Side chains at the interface between a minibinder and a DUF3303 protein

The site on this target, a DUF3303 domain-containing protein, poses a problem of mixed chemistry. It presents strand backbone that can form hydrogen bonds, nonpolar side chains and positively charged arginines, all close together. A binder must cover this surface while compensating any polar groups that it takes away from water.

Target sequence: MTNRIKFIWDFHGPNGKPTAEHHIKHLGEFVEAKNLQNTILGVEQITPNHHIAFLVVDKELMDSLRAILKPNRGQYYEEE

Starting binder, 74 residues: MKFKVRYFEAINLDKDTPMSEYIVYDENNNYLARIYFDHKTKILYLYYVKDGEPYILKKKSKEVDIDELLEIIR

In the starting design, binder E9 and I11 pair through backbone hydrogen bonds with target Y76 and G74. Binder L13, in the following loop, lies among target F7, R66, P71, R73 and G74. Binder D16 and E21 form salt bridges with target R66 and R73, respectively.

All structures and effects here are computed rather than measured, by comparing how modelled interfaces score. Each candidate is made from and judged against the reference, the best design up to that point.

The first candidate carries P54E, in the binder's fifth strand, and predicted binding is improved. Proline makes no consistent contact with the target, whereas glutamate lies against target T47 and hydrogen bonds to it. A carboxylate is a natural partner for threonine, which may explain the gain. Binder D14 also acquires a backbone hydrogen bond with target N72. P54E is carried forward.

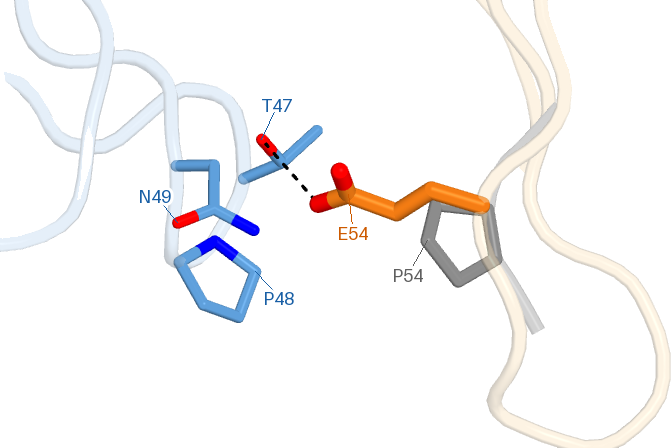
P54E beside target T47, P48 and N49, with the old side chain in gray, the new one in orange and target residues in blue. These views use one predicted model apiece and draw its polar contacts as dashes; a bond that most other predictions lack is treated as absent in the text.

L13W, in the loop after the first strand, is predicted to diminish binding greatly. Leucine nestles among target F7, R66, P71 and R73, with backbone hydrogen bonds to R66 and N72. With tryptophan, the binder cannot be placed reliably, suggesting that the double ring is too bulky for this pocket. Leucine stays.

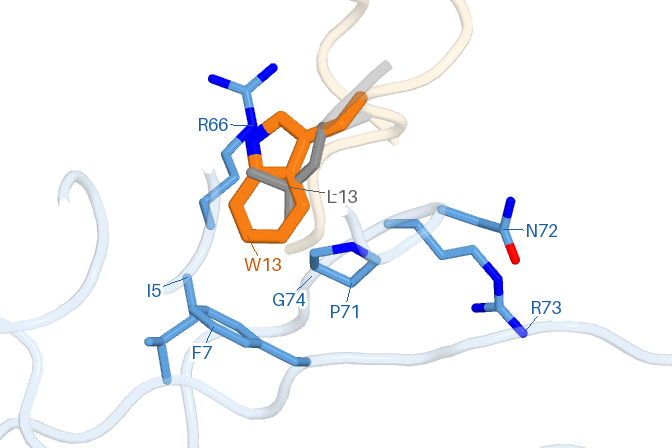
L13W among target F7, R66, P71 and R73.

With E54M, the candidate is inferior by the score. Methionine is long and flexible like glutamate but has no carboxylate, and it keeps neither the hydrogen bond nor the packing with target T47. Reach alone therefore seems insufficient, and the reference retains E54.

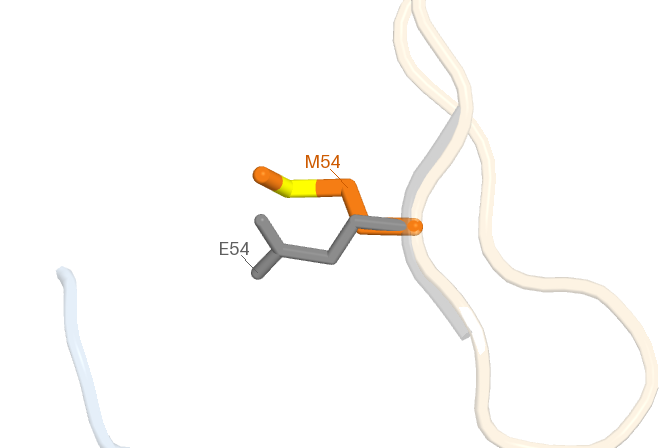
E54M, with the old binder laid onto the new pose and no target residue near enough to be drawn.

The predicted effect of F8T/Y31L/E54H is strongly negative. In the reference, binder F8 in the first strand rests on target Q75, the binder's loop residue Y31 covers target I46 and T47, and E54 bonds to that same threonine. The candidate has no dependable bound arrangement. Two aromatic rings and a carboxylate disappear together, so the loss cannot be assigned to one edit, and none is kept.

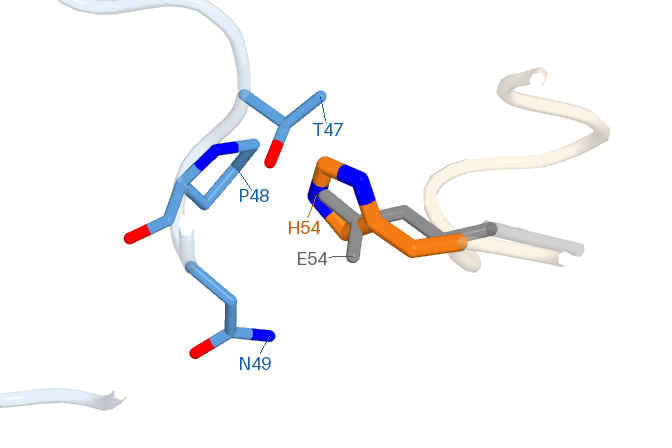
E54H near target T47, P48 and N49, with the variant laid onto the earlier design's pose.

For E9D/D14S/E54Y, predicted binding is sharply reduced. Binder E9 and D14 had paired with the backbone of target Y76 and N72, and binder E54 with target T47; now the binder's placement is uncertain. Aspartate and serine can in principle make the same backbone bonds, but side chains also influence which shapes a backbone adopts. Either this or the change at position 54 could be responsible. The reference stands.

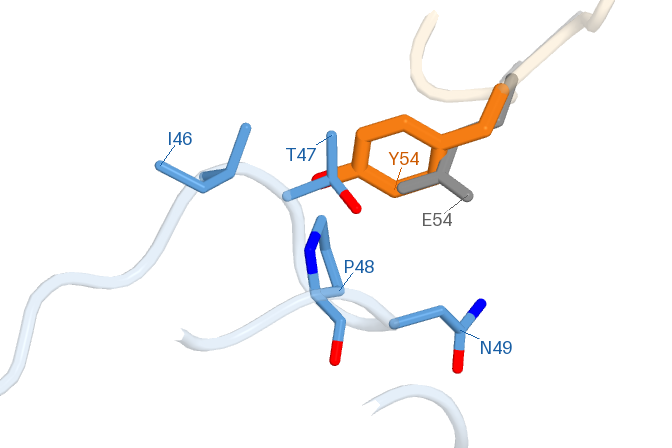
E54Y near target I46, T47 and N49, with the variant laid onto the earlier design's pose.

D16A, in the second strand, has a negative predicted effect. Aspartate forms a salt bridge with target R66, which the small, neutral alanine only grazes. The binder shifts: its I11 and L13 gain contact with target M62, and I11 with target Y76, but its L13 and D14 lose their backbone bonds to target N72, and its A10 leaves target Q75. The salt bridge may thus help position the neighboring loop. D16 is retained.

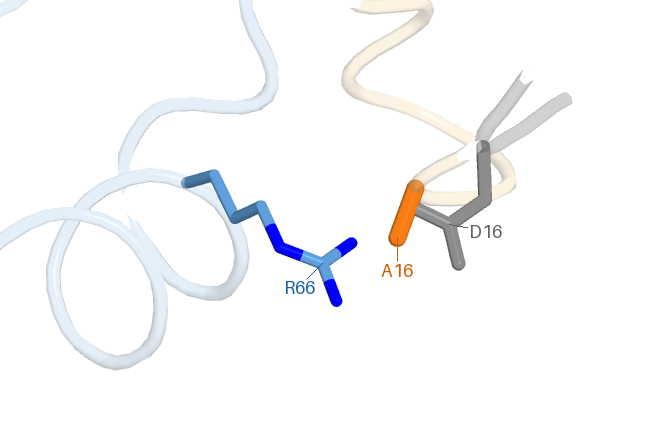
D16A next to target R66.

The candidate with L13K is far inferior by the score. Leucine's contacts with target F7, R66, P71 and R73 give way to a complex with no trustworthy geometry. Lysine would bring a positive charge into a partly nonpolar pocket flanked by arginines, probably incurring both repulsion and a cost for shedding water. The edit is dropped.

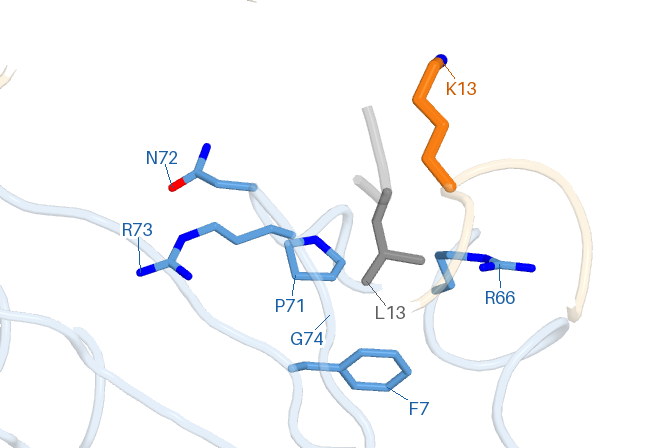
L13K among target F7, R66, P71 and R73.

L13F is predicted to boost binding. Phenylalanine preserves leucine's packing and backbone hydrogen bonds, and extends the packing to target M62, N72 and G74. Nearby, binder I11 trades its packing against target G74 for M62 and Y76. A flat, uncharged ring appears to fill the pocket more completely than leucine does. This candidate becomes the reference, carrying F13 and E54.

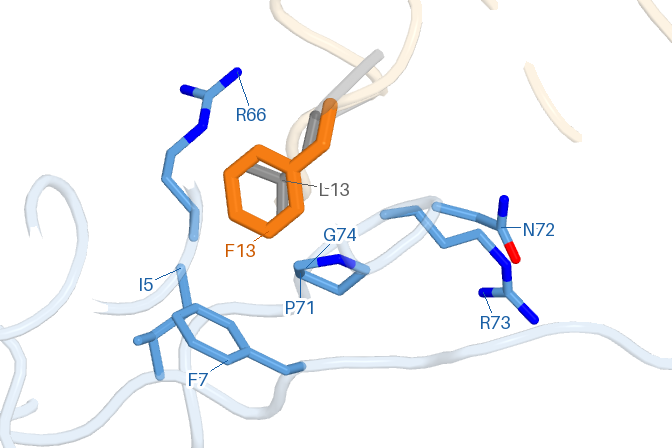
L13F among target I5, F7, R66, P71 and R73.

Predicted binding is greatly reduced by E21W, in the second strand. Glutamate makes a salt bridge with target R73 and a hydrogen bond to target Q75, whereas the tryptophan variant finds no convincing position on the target. Loss of the charge pair, added bulk or both could account for this. E21 remains.

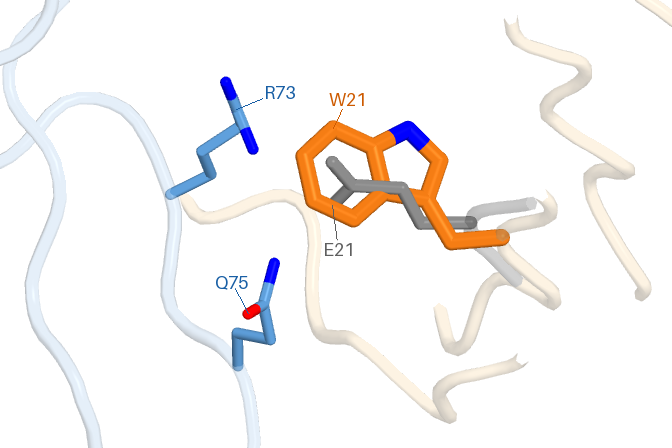
E21W beside target R73 and Q75.

F13Y has a large negative predicted effect. Tyrosine keeps the backbone hydrogen bonds and most of phenylalanine's packing, but both it and binder I11 lose contact with target M62. The only chemical addition is a hydroxyl at the ring tip, so the pocket probably lacks either room or a polar partner for it. The reference keeps F13.

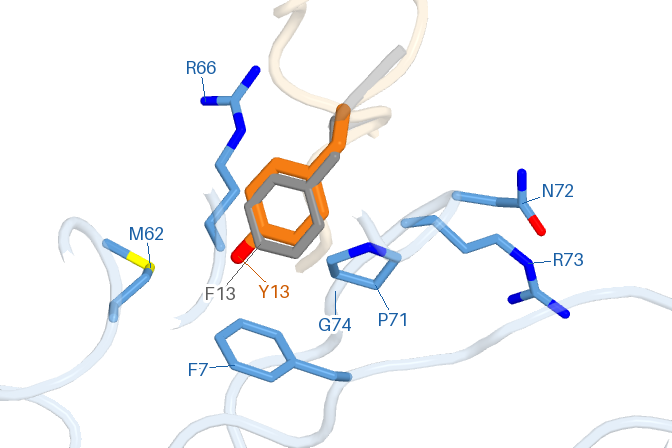
F13Y among target F7, M62, R66 and P71.

Y31F, in a binder loop, is inferior by the score. Tyrosine touches target I46 and T47, while phenylalanine touches only T47. Binder Y47 comes against that threonine as binder E54 stops packing there, and binder R34 is no longer close to the like charge of target R73. The hydroxyl may help orient the ring, but it has no identified bond to the target, so the explanation is tentative. The edit is not kept.

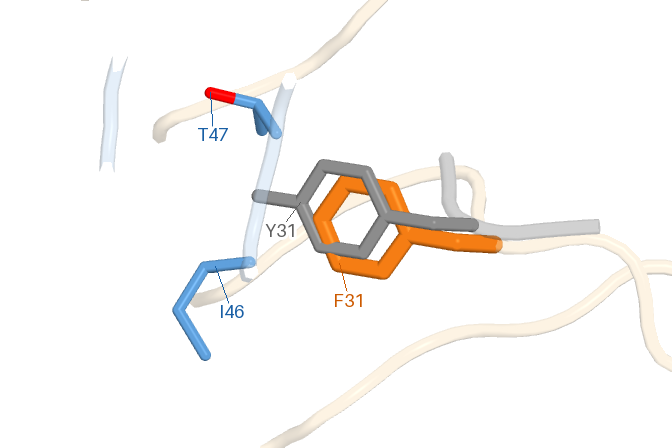
Y31F beside target I46 and T47.

For Y36E, in the third strand, the predicted effect is positive. Tyrosine lies against target R73 and hydrogen bonds to it, whereas glutamate makes only glancing contact, and binder R34 also loses its packing with target I46. These contacts do not explain the gain. One possibility is that a negative charge suits the positive surroundings of the arginine even without a steady salt bridge. E36 joins the reference.

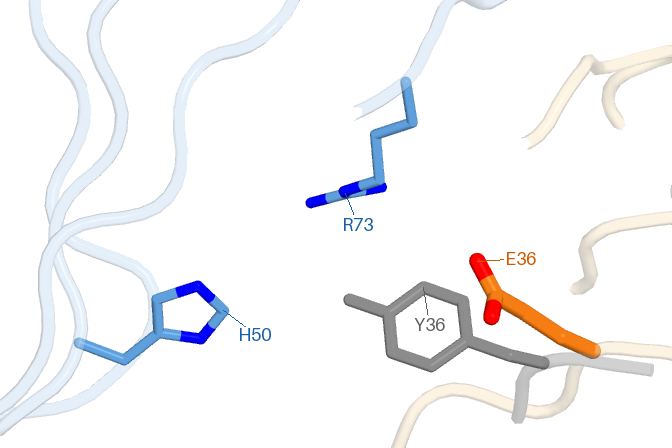
Y36E near target H50 and R73.

N12L/D14H/Y31T is predicted to diminish binding substantially. Binder position 12, ending the first strand, only brushes target N72 and R73 with either side chain. H14 loses the hydrogen bonds and packing that aspartate made with target N72, and T31 loses tyrosine's hold on target I46 and T47. A new salt bridge from binder E36 to target R73 and a bond from binder E54 to the backbone of target N49 apparently do not compensate. The individual effects cannot be separated, and all three edits are discarded.

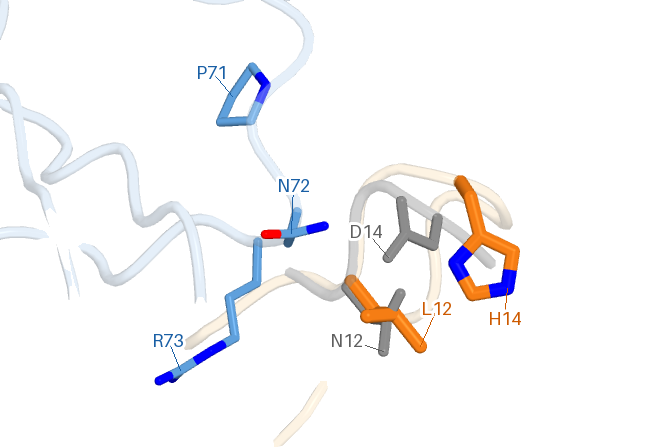
D14H and N12L beside target P71, N72 and R73.

With F13W, predicted binding is much reduced. Tryptophan touches the same target residues as phenylalanine, but the backbone pairing with target N72 is lost and a backbone bond to target R66 appears. Binder A10 leaves target Q75, and binder E54 switches its hydrogen bond from target T47 to H50. The larger ring seems to fit only by disturbing the interface, consistent with L13W. F13 stays.

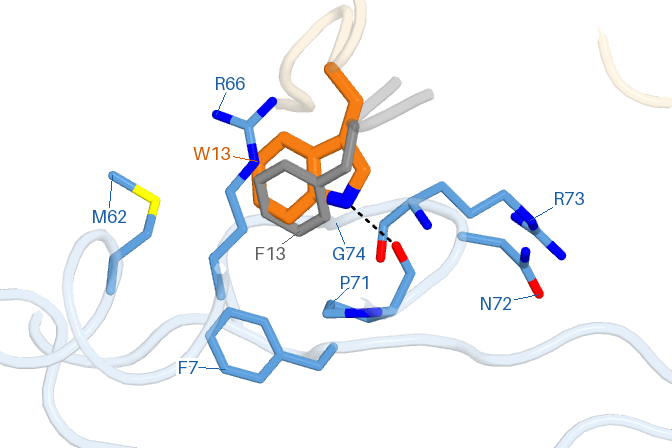
F13W among target F7, M62, R66 and N72.

The combination F13H/D16K/E36Q is far inferior by the score. In the reference, binder F13 fills the pocket, D16 pairs with target R66 and E36 lies at the fringe of target R73. The candidate yields no reliable complex. It makes the pocket residue more polar and removes two negative charges near arginines, reversing one of them. Any of these changes may contribute, and none is adopted.

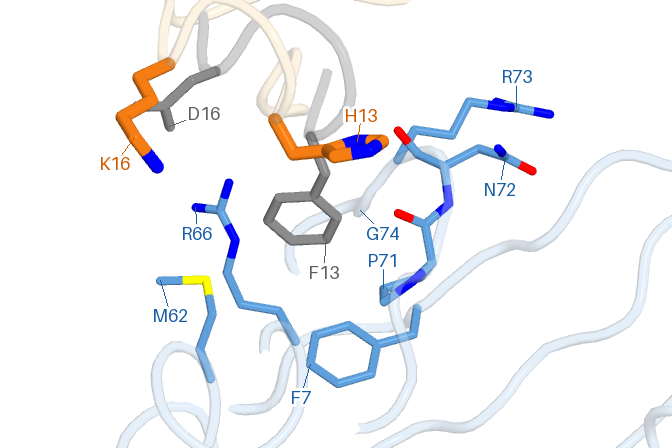
F13H and D16K near target F7, M62 and R66, with the variant laid onto the earlier design's pose.

E9D/I11N/E21P gives a strongly negative predicted effect. Before the edits, binder E9 and I11 pair with the target strand, I11 rests on target M62 and Y76, and binder E21 engages target R73 and Q75. Afterward, no binding mode is well defined. Aspartate, asparagine and proline are all poor strand formers, and a nonpolar side chain and a salt bridge partner are removed as well, leaving several plausible causes. The reference is unaltered.

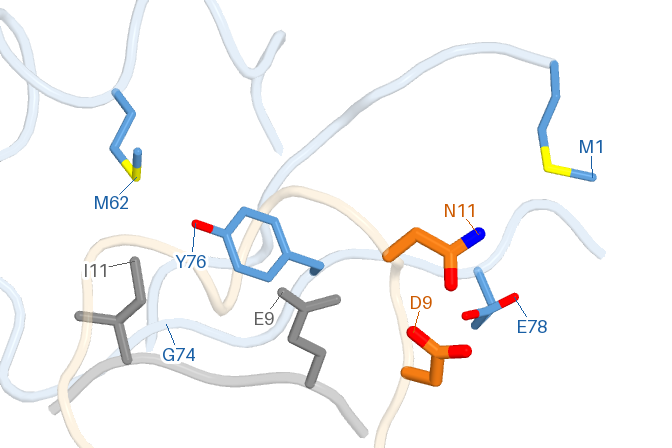
I11N and E9D near target M62, G74 and Y76, with the variant laid onto the earlier design's pose.

The candidate carrying D14V/Y31H/E54D is superior by the score. V14 keeps the backbone pairing with target N72 while giving up aspartate's other contacts there. H31 retains target I46 but not T47. Binder E54, which in this reference bonds to target H12 and T47 and touches N49, becomes a shorter aspartate that both bonds to and lies against target T47. Binder G52 gains a backbone hydrogen bond to target N49. The shorter acid may let this region sit closer, although no edit can be credited alone. All three are carried forward.

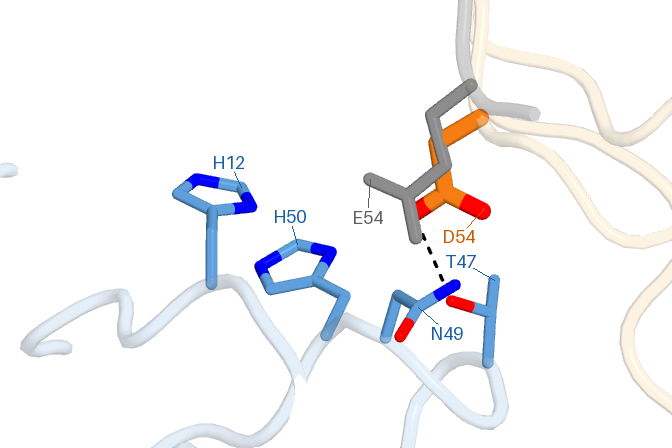
E54D among target H12, T47, N49 and H50.

With F8H, in the first strand, predicted binding is essentially unchanged. Histidine rests on target Q75 just as phenylalanine does, suggesting that this contact accepts a flat ring whether polar or nonpolar. The reference keeps F8.

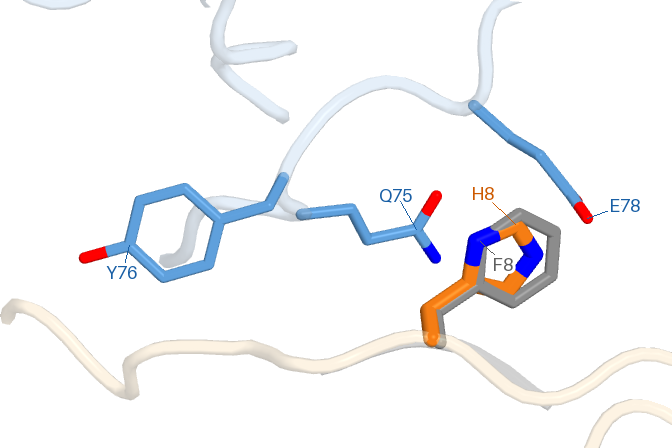
F8H beside target Q75, Y76 and E78.

The best design overall differs from the start by L13F/D14V/Y31H/Y36E/P54D. It is far superior to the start by the score, and its interface is modelled with confidence.

Final sequence: MKFKVRYFEAINFVKDTPMSEYIVYDENNNHLARIEFDHKTKILYLYYVKDGEDYILKKKSKEVDIDELLEIIR

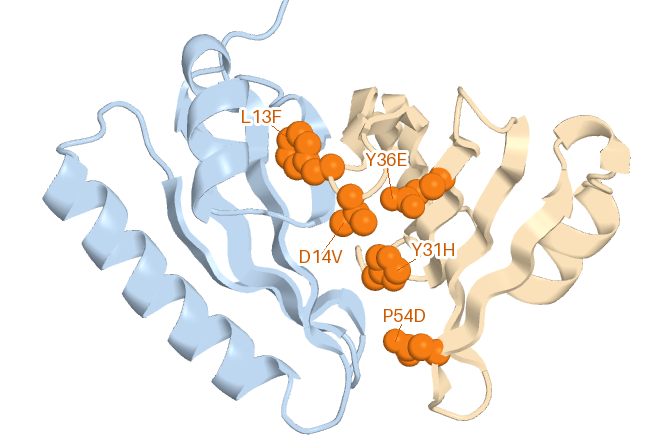
The whole final complex, with the target in pale blue, the binder in pale orange and the side chains that differ from the start as orange spheres.

The predictions favor a binder that pairs its backbone at positions 9, 11, 13 and 14 with target Y76, G74 and N72. Along this stretch, binder I11 supplies nonpolar contact with target M62 and Y76, and either phenylalanine or histidine serves at position 8. Position 13 is especially selective. Phenylalanine is preferred and leucine is tolerated, while the bulk of tryptophan, the hydroxyl of tyrosine and the charge of lysine are all to be avoided.

Around this center, the predictions favor acidic side chains: binder D16 for target R66, binder E21 and the more loosely placed E36 for target R73, and aspartate or glutamate at binder position 54 for target T47. Replacing the acids at 16, 21 or 54 with the nonpolar residues tried reduces predicted binding. At binder position 31, the favored designs carry a ring with a polar group, tyrosine or histidine, against target I46, though the support for H31, like that for V14 and D54, comes only from a combined edit.